# Changing an antibody Fv against a histidine kinase

The target is a histidine kinase, or possibly one domain of it: MSDAPLERRELLHQLRNRLNVMGFALYALRSDSSKPMETLRSAHQSATALLNQLGEQERAAERGQDAPTDAASRDTVGN

The starting Fv, with VH and VL each numbered sequentially: VH: EVQLVQSGAEVKKPGSSVKVSCKASGGSLSNHLISWVRQAPGQGLEWMGGILAIYGVANYAQKFQGRVTITADESTSTAYMELSSLRSEDTAVYYCARQGPDYFLLRIWGQGTLVTVSS VL: NFMLTQPHSVSESPGKTVTISCTRSSGSGFRGSVYWYQQRPGSAPTTVIYRDSNRPSGVPDRFSGSIDSSSNSASLTISGLKTEDEADYYCQSEDSILKNVVFGGGTKLTVL

Predicted starting complex, target first:
């Protein structure tokens, strides 16, 4: 069984791929402006934002420090 | 190991259509993004569109919208790209490529299919 | 909708280091979304960098990738150049809204 941090990285990677599949399908339906479709687009956007936040937290944990969000303030120390 | 094998070179007249096949061996196409990318002689790579066959969804680059149709046959593990209303500037090598672990990574490439459009 | 701009050609001597740039015309910059491909004449492209800086198995560590957010650009760096590195190199990224793939114009690397 893989190390627990590696399993989390793989799960986040798989979740991102699932969201990309959903986004691909939602784009194919981009001309549908019905309320259910707008709801799905909004939910997909929110889920993507949460996944990005989790990904940032996972990268920060791997470096052992809080990672800056911009290049000018980035200071990364390897573990 | 998955390999993508494409159909052979074709010579076409302007105004006609071409349909290029891309068969997977050693794996499946159905749960991966399959992209079609072309390259005119001496030119760069150009993404034409892609298909997620298991979900029945295809999307196309705007430049090719209306002229390109991408399909897949899951029973034969084969994807197809059909380009209609051919012109001389459509002369190119046409590649299929399968997604790798990353959704947008074009990891596995076919050998390419030369389509020559001339009168 | 954006474009990726690469220098048309670069050249350098064996054993030296070359850097190929990839500049995005608009948008908020690259983060985990840059891929680099090598294409030798007569062959299909192969991956040399994915997700900005990761190397696939079998790609030498003299290939490296980086991002400069301040200039909205990515770079492929090849150190210890060998004659077999002579090829065309393409950067690639995606439009996160359209979920489509965008390639740079390509860079011909000549090893003199």
């Amino acid at each position: 069984m893989s190390d627990a941090p590696l399993e989390r990285r793989e799960l986040l990677h798989q979740l991102r791929n699932r969201l990309n599949v959903m986004g691909f399908a939602l784009y194919a339906l981009r001309s549908d402006s019905s309320k259910p479709m707008e709801t799905l687009r909004s939910a997909h956007q929110s889920a993507t934002a949460l996944l990005n936040q989790l990904g940032e937290q996972e990268r920060a944990a791997e470096r052992g420090q809080d990672a800056p969000t911009d290049a000018a303030s980035r200071d990364t120390v390897g573990n | 190991e998955v390999q993508l094998v494409q159909s052979g070179a074709e010579v076409k007249k302007p105004g006609s259509s071409v349909k290029v096949s891309c068969k997977a061996s050693g794996g499946s196409l159905s749960n991966h993004l399959i992209s079609w990318v072309r390259q005119a002689p001496g030119q760069g790579l150009e993404w034409m569109g892609g298909i997620l066959a298991i979900y029945g969804v295809a999307n196309y680059a705007q430049k090719f919208q209306g002229r390109v149709t991408i399909t897949a046959d899951e029973s034969t593990s084969t994807a197809y790209m059909e380009l209609s209303s051919l012109r001389s500037e459509d002369t190119a090598v046409y590649y299929c490529a399968r997604q790798g672990p990353d959704y947008f990574l074009l990891r596995i490439w076919g050998q390419g299919t030369l389509v020559t459009v001339s009168s | 909708n954006f474009m990726l701009t690469q220098p048309h050609s670069v050249s350098e001597s064996p054993g030296k280091t070359v850097t190929i740039s990839c500049t995005r015309s608009s948008g908020s910059g690259f983060r985990g979304s840059v891929y680099w491909y090598q294409q030798r004449p007569g062959s299909a492209p192969t991956t040399v960098i994915y997700r900005d800086s990761n190397r696939p198995s079998g790609v030498p560590d003299r290939f490296s990738g980086s991002i400069d957010s301040s200039s909205n650009s990515a770079s492929l760096t090849i150190s210890g150049l060998k004659t077999e590195d002579e090829a065309d190199y393409y950067c690639q990224s995606e439009d996160s809204i359209l979920k489509n793939v965008v390639f740079g114009g390509g860079t011909k690397l000549t090893v003199l």

All structures and binding effects here are computational predictions, and none was measured experimentally.

## Design 1: VH Tyr103→Lys / VL Ile97→Val / VL Leu98→Ile

These changes are predicted to impair binding, so the starting Fv remains the incumbent. VH Tyr103, in CDR-H3, lies against target Asn20, Val21 and Phe24, while its backbone hydrogen-bonds to Asn17. VL Leu98 rests on target Tyr27, which VL Ile97 only grazes. The variant cannot be placed reliably, but a charge beside that largely nonpolar patch is a plausible cost.

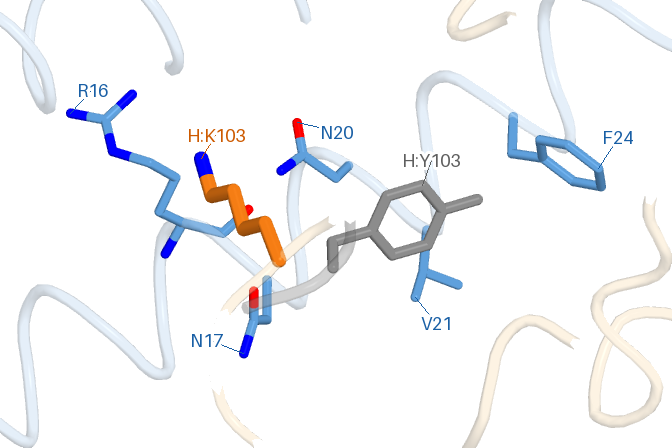
VH Tyr103→Lys overlaid on the earlier pose, with the old side chain gray, the new one orange, and target residues including Val21 and Phe24 blue. Throughout, dashed lines are the polar contacts of just the one model drawn; the text counts only contacts that most of the models share.

## Design 2: VL Lys99→Tyr

Predicted affinity increases with VL Lys99→Tyr, and this design becomes the incumbent. The CDR-L3 lysine hydrogen-bonds to target Asn20 and contacts Gly23 and Phe24. Tyrosine gives up the bond but packs against all three, while VH Tyr55 loosens from target Val21. Glycine leaves an open spot on a helix, which a broad ring probably covers better than a flexible, charged chain.

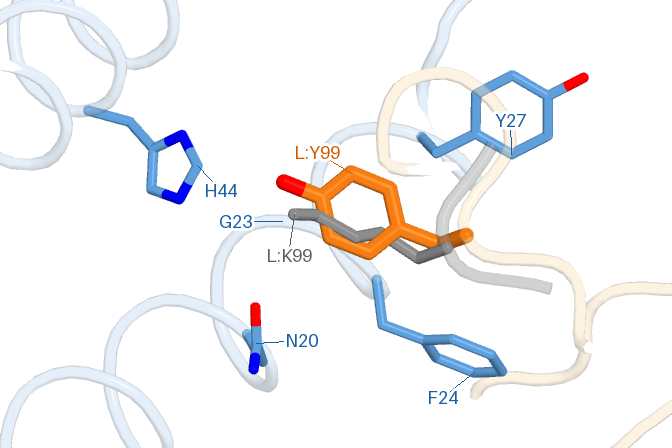
VL Lys99→Tyr beside target Asn20, Gly23 and Phe24.

## Design 3: VH Tyr55→Trp / VH Asn59→Ser / VH Tyr103→Gly

Predicted binding is much weaker, and the changes are dropped. In the incumbent, VH Asn59 of CDR-H2 hydrogen-bonds to the backbone of target Phe24 and touches Ala28, whereas VH Tyr55 hardly reaches the target. No dependable pose emerges. Serine may be too short for that bond, and glycine removes all the side-chain packing of VH Tyr103.

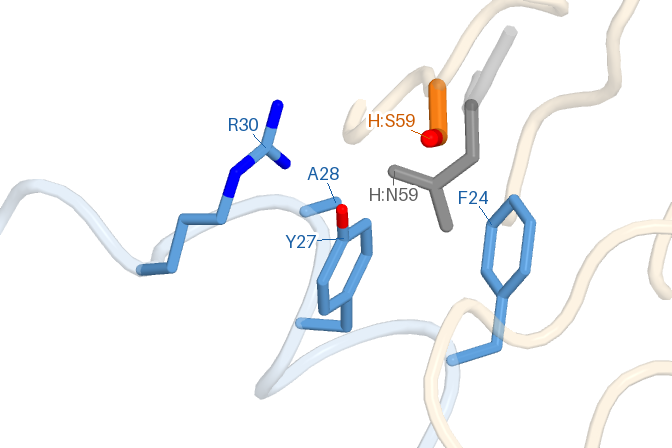
VH Asn59→Ser near target Phe24 and Ala28.

## Design 4: VH Asn59→Asp / VL Arg31→Tyr / VL Ser96→Ala

This combination is predicted to be deleterious and is not kept. VH Asp59 gains a salt bridge to target Arg30 but loses the bond to the Phe24 backbone. VL Tyr31 packs against target Arg59 and makes a backbone hydrogen bond to Arg16, VL Ala96 makes only glancing contact, and the pose shifts. Aspartate lacks asparagine's side-chain hydrogen-bond donor, which may outweigh the gains.

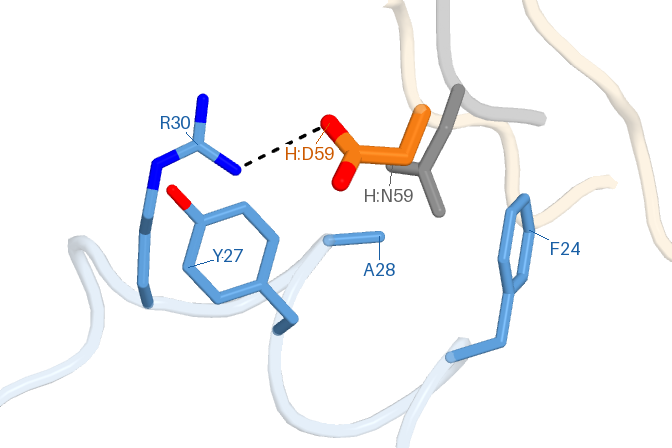
VH Asn59→Asp with target Phe24, Ala28 and Arg30.

## Design 5: VH Asn59→Trp / VL Arg51→Ser / VL Ser96→Thr

Predicted affinity decreases sharply, so the incumbent stands. The changes remove two hydrogen-bonding side chains: VH Asn59 at target Phe24, and VL Arg51, in CDR-L2, at target His13. VL Ser96 has no stable contact to lose. Tryptophan may be too bulky here, although the model is too uncertain to show it.

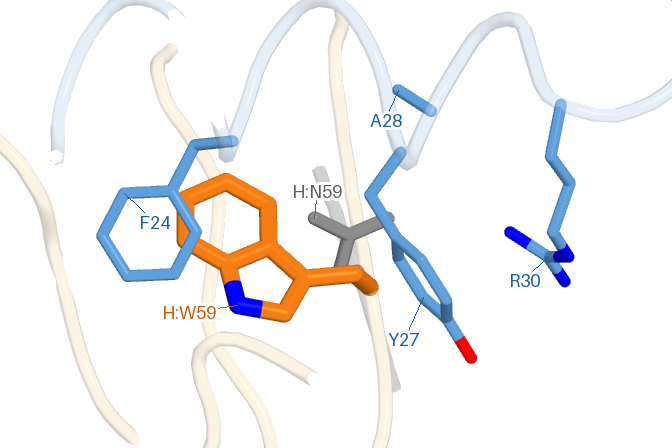
VH Asn59→Trp near target Phe24, Tyr27 and Ala28.

## Design 6: VL Arg31→Asp

VL Arg31→Asp is predicted to improve binding and is carried forward. The CDR-L1 arginine sits near target Arg59, putting two positive charges together. Aspartate makes no persistent contact in this model, so the benefit probably comes from relieving repulsion. A change can help without adding a visible bond.

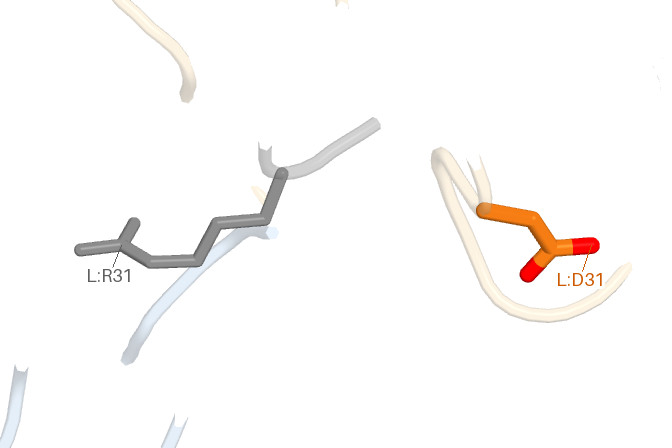
VL Arg31→Asp, with the old binder overlaid on the new pose and no target residue close enough to draw.

## Design 7: VH Asn59→Phe / VH Phe104→Ile / VL Arg51→Leu

Predicted affinity is far lower, and the design is discarded. In the incumbent, VH Asn59 bonds to the backbone of target Phe24 and Ala28, VH Phe104 leans on target Asn20, and VL Arg51 bonds to target His13. The new contacts are unresolved, but nonpolar side chains cannot supply those hydrogen bonds, which likely contributes.

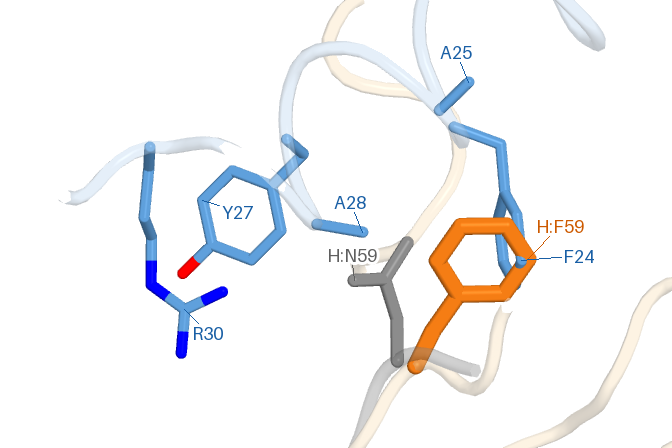
VH Asn59→Phe overlaid on the earlier pose near target Phe24 and Ala28.

## Design 8: VH Val57→Ile / VH Pro101→Thr / VH Tyr103→Leu

Together these are predicted to be neutral, and the incumbent stays. VH Ile57 preserves packing with target Phe24 and Ala25, while VH Thr101 loses a backbone bond to target Asn17. VH Leu103 holds target Asn17, Asn20 and Val21 but releases Phe24, which VH Phe104 picks up. VH Asp102 stops packing against target His13. Similar hydrophobic coverage may explain the tolerance.

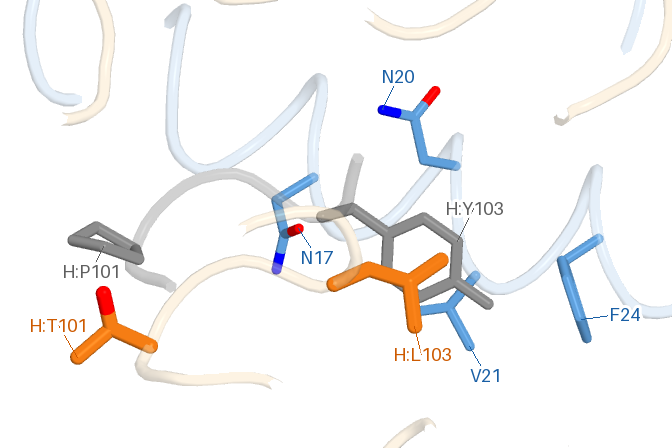
VH Tyr103→Leu / VH Pro101→Thr beside target Asn17, Asn20, Val21 and Phe24.

## Design 9: VH Gly50→Ile / VH Ile51→Met / VH Phe104→His

The set is predicted to impair binding severely and is left behind. VH Gly50 and Ile51 lie at the edge of target Phe24, and VH Phe104 contacts target Asn20. Without a trustworthy pose, two explanations remain open: isoleucine crowds the space glycine leaves, or the more polar histidine replaces phenylalanine poorly.

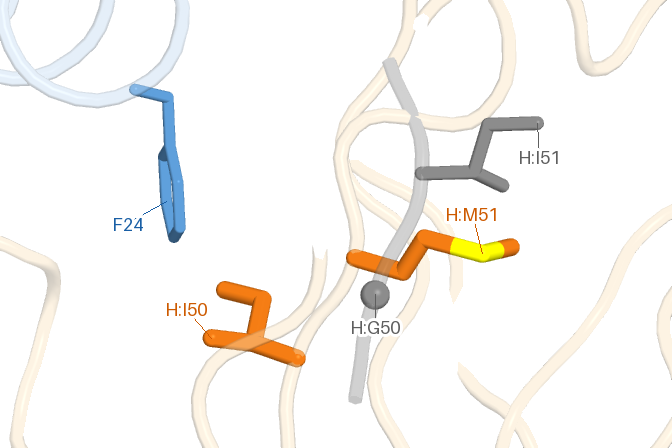
VH Gly50→Ile / VH Ile51→Met beside target Phe24.

## Design 10: VL Phe30→Gly

Predicted affinity is essentially unchanged by VL Phe30→Gly, so it is not adopted. Neither residue at this CDR-L1 position steadily engages the target, though VH Tyr103 gains packing with target Asn17. The VL ring appears dispensable.

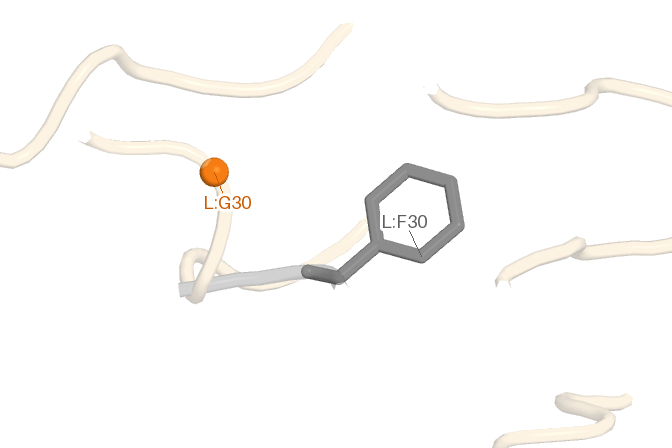
VL Phe30→Gly, with the old binder overlaid on the new pose and no target residue within drawing range.

## Design 11: VH Ala58→Asp / VH Phe104→Leu / VL Tyr99→Arg

These changes are predicted to be strongly deleterious, and none is kept. Beforehand, VH Ala58 skims target Phe24 and Ala28, VH Phe104 meets target Asn20, and VL Tyr99 covers target Gly23 and Phe24. The variant's placement is uncertain, but losing two rings and adding two charges probably suits this nonpolar region badly.

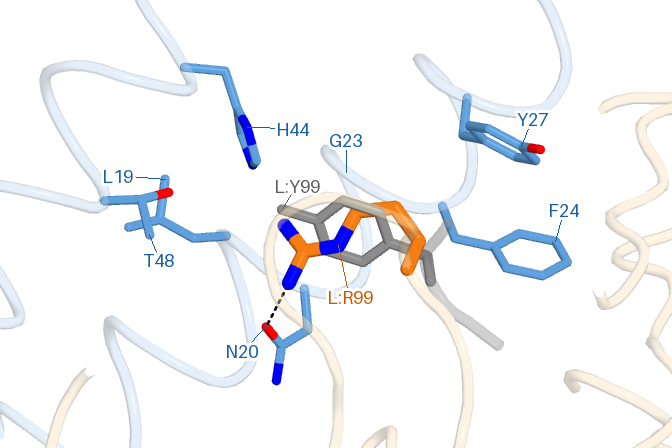
VL Tyr99→Arg near target Asn20, Gly23 and Phe24.

## Design 12: VH Tyr103→Leu / VH Phe104→Leu / VL Gly32→Asn

Predicted binding is weaker, leaving the incumbent in place. The pose shifts: VH Leu103 has no lasting contact, VH Leu104 only brushes target Asn17 and Asn20, and VH Pro101 and Asp102 lose hydrogen bonds. VL gains contacts, including Asn32 with target Arg16 and Asn20, and an Arg51 salt bridge to target Glu10. These apparently cannot repay the loosening of CDR-H3.

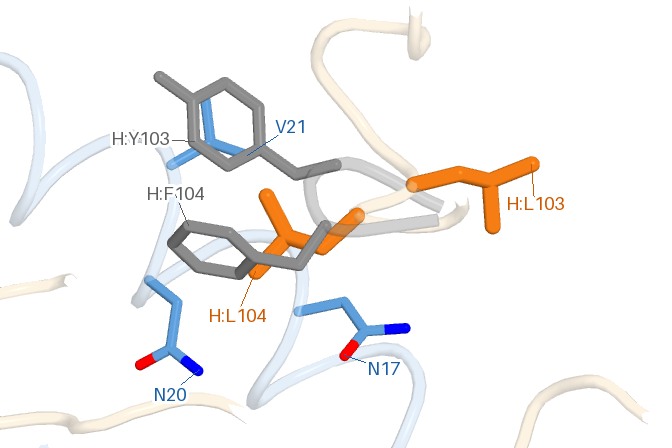
VH Tyr103→Leu / VH Phe104→Leu near target Asn17, Asn20 and Val21, with the old binder overlaid on the new pose.

## Design 13: VH Gly50→Met / VL Arg51→Leu / VL Tyr99→Asn

Predicted affinity decreases greatly, and the design is set aside. With no reliable pose, only the old contacts offer clues. VH Met50 adds bulk near target Phe24, VL Leu51 cannot reproduce arginine's bond to target His13, and VL Asn99 offers less surface to target Gly23 and Phe24. Any of these could contribute.

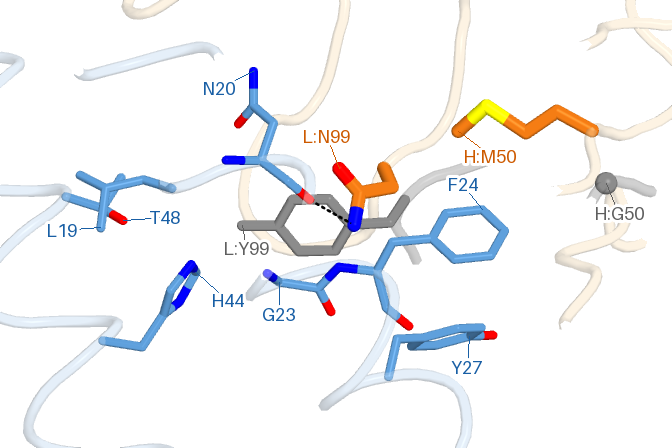
VL Tyr99→Asn / VH Gly50→Met around target Gly23 and Phe24.

## Design 14: VH Tyr103→Leu / VL Phe30→Gly / VL Gly32→Asn

Predicted binding is stronger, and all three changes enter the incumbent. VH Leu103 retains the backbone bond to target Asn17 and packing with Asn20 and Val21, while ceding target Phe24 to VH Phe104. VH Tyr55 and Val57 gain contacts with target Val21 and Ala28, respectively. VL Gly30 just reaches target Arg59, and VL Asn32 has no stable partner.

Design 12 shares two of these changes, suggesting that VH Leu103 needs the neighbouring Phe104 ring. The designs also differ at VL position 30, however, so the cause is not isolated.

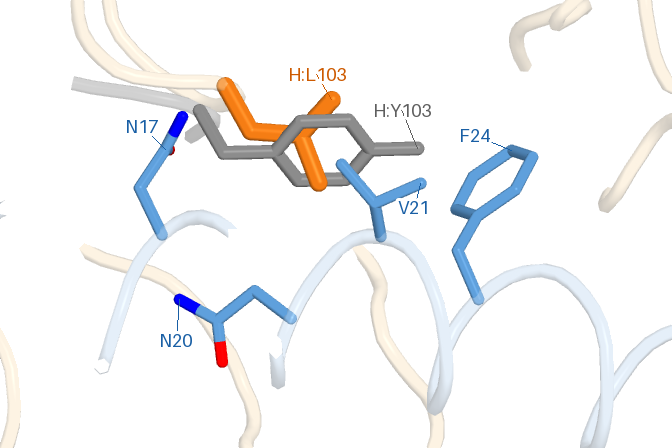
VH Tyr103→Leu with target Asn17, Asn20, Val21 and Phe24.

## Design 15: VH Pro101→Val / VL Gly29→Ile / VL Leu98→Arg

This trio is predicted to be beneficial and is carried forward. VH Val101 loses the backbone bond to target Asn17, VL Ile29 makes no steady contact, and VL Arg98 lies against target Tyr27 as leucine does. These contacts do not explain the gain, which may be indirect. VL Glu94 now hydrogen-bonds to target Asn20 and VL Tyr99 adds packing with target Asn20 and His44, although VL Asp31 loses a salt bridge to target Arg16.

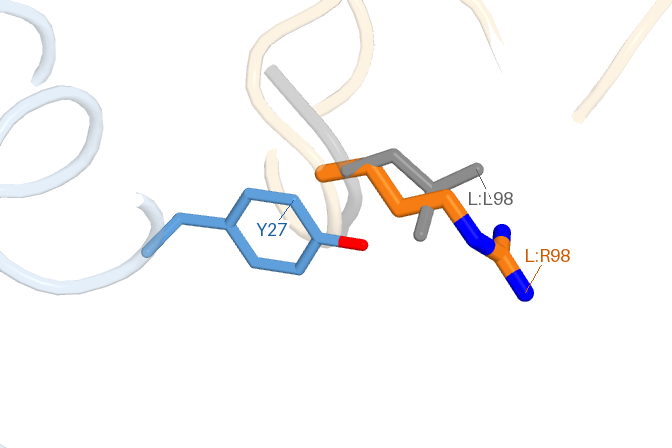
VL Leu98→Arg beside target Tyr27.

## Design 16: VL Asp31→Tyr / VL Arg51→Gln / VL Asn54→Arg

Predicted affinity is about the same, so the incumbent is retained. VL Tyr31 trades the salt bridge that aspartate now makes with target Arg59 for packing and a hydrogen bond with target Glu56. VL Gln51 still touches target His13, while the salt bridge to target Glu10 passes from VL position 51 to Arg54. The exchanges seem to cancel.

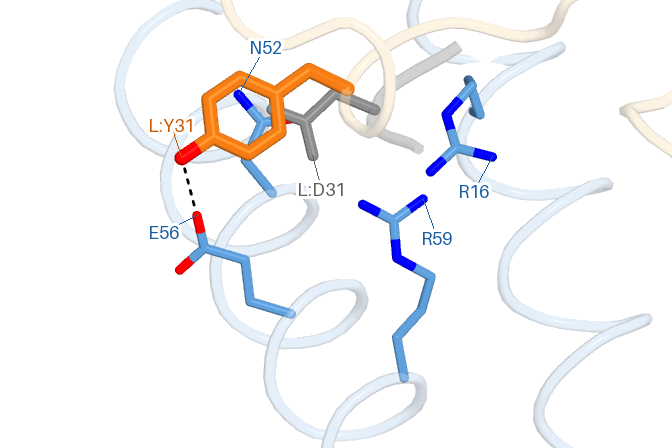
VL Asp31→Tyr among target Arg16, Asn52, Glu56 and Arg59.

## The final design and what the target wants

Design 15 is the best overall: VH: EVQLVQSGAEVKKPGSSVKVSCKASGGSLSNHLISWVRQAPGQGLEWMGGILAIYGVANYAQKFQGRVTITADESTSTAYMELSSLRSEDTAVYYCARQGVDLFLLRIWGQGTLVTVSS VL: NFMLTQPHSVSESPGKTVTISCTRSSGSIGDNSVYWYQQRPGSAPTTVIYRDSNRPSGVPDRFSGSIDSSSNSASLTISGLKTEDEADYYCQSEDSIRYNVVFGGGTKLTVL

It carries VH Pro101→Val / Tyr103→Leu and VL Gly29→Ile / Phe30→Gly / Arg31→Asp / Gly32→Asn / Leu98→Arg / Lys99→Tyr. Its predicted affinity is far higher than the starting Fv's, and its interface is modelled with moderate confidence.

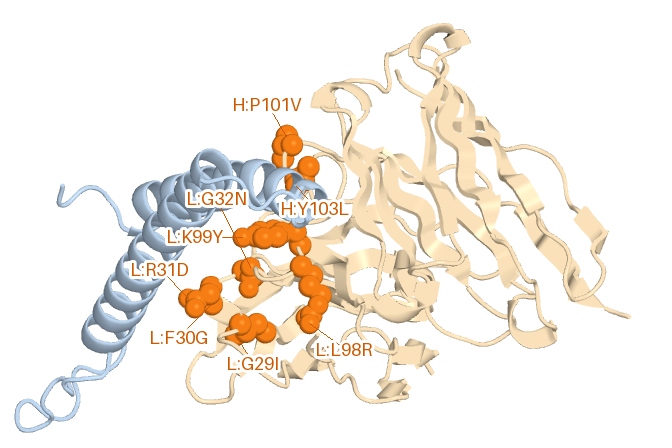
The final complex, with the target pale blue, the binder pale orange and changed side chains as orange spheres.

The predictions favor hydrophobic coverage of the target helix around Val21, Gly23 and Phe24. That means tyrosine at VL 99, phenylalanine at VH 104 and leucine or tyrosine at VH 103, supported by VH Leu33, Leu52, Tyr55 and Val57. Around this core, they favor asparagine at VH 59 to bond to the target backbone, an arginine in CDR-L2 near target Glu10, and an acidic or possibly neutral residue at VL 31 near target Arg59.

The clearest evidence is for VL Tyr99 and Asp31, each predicted to help as a single change, so positive charges at those positions are best avoided. The combined changes also argue, less directly, against bulk at VH 50, lysine or glycine at VH 103, and replacing VH Asn59 or Phe104.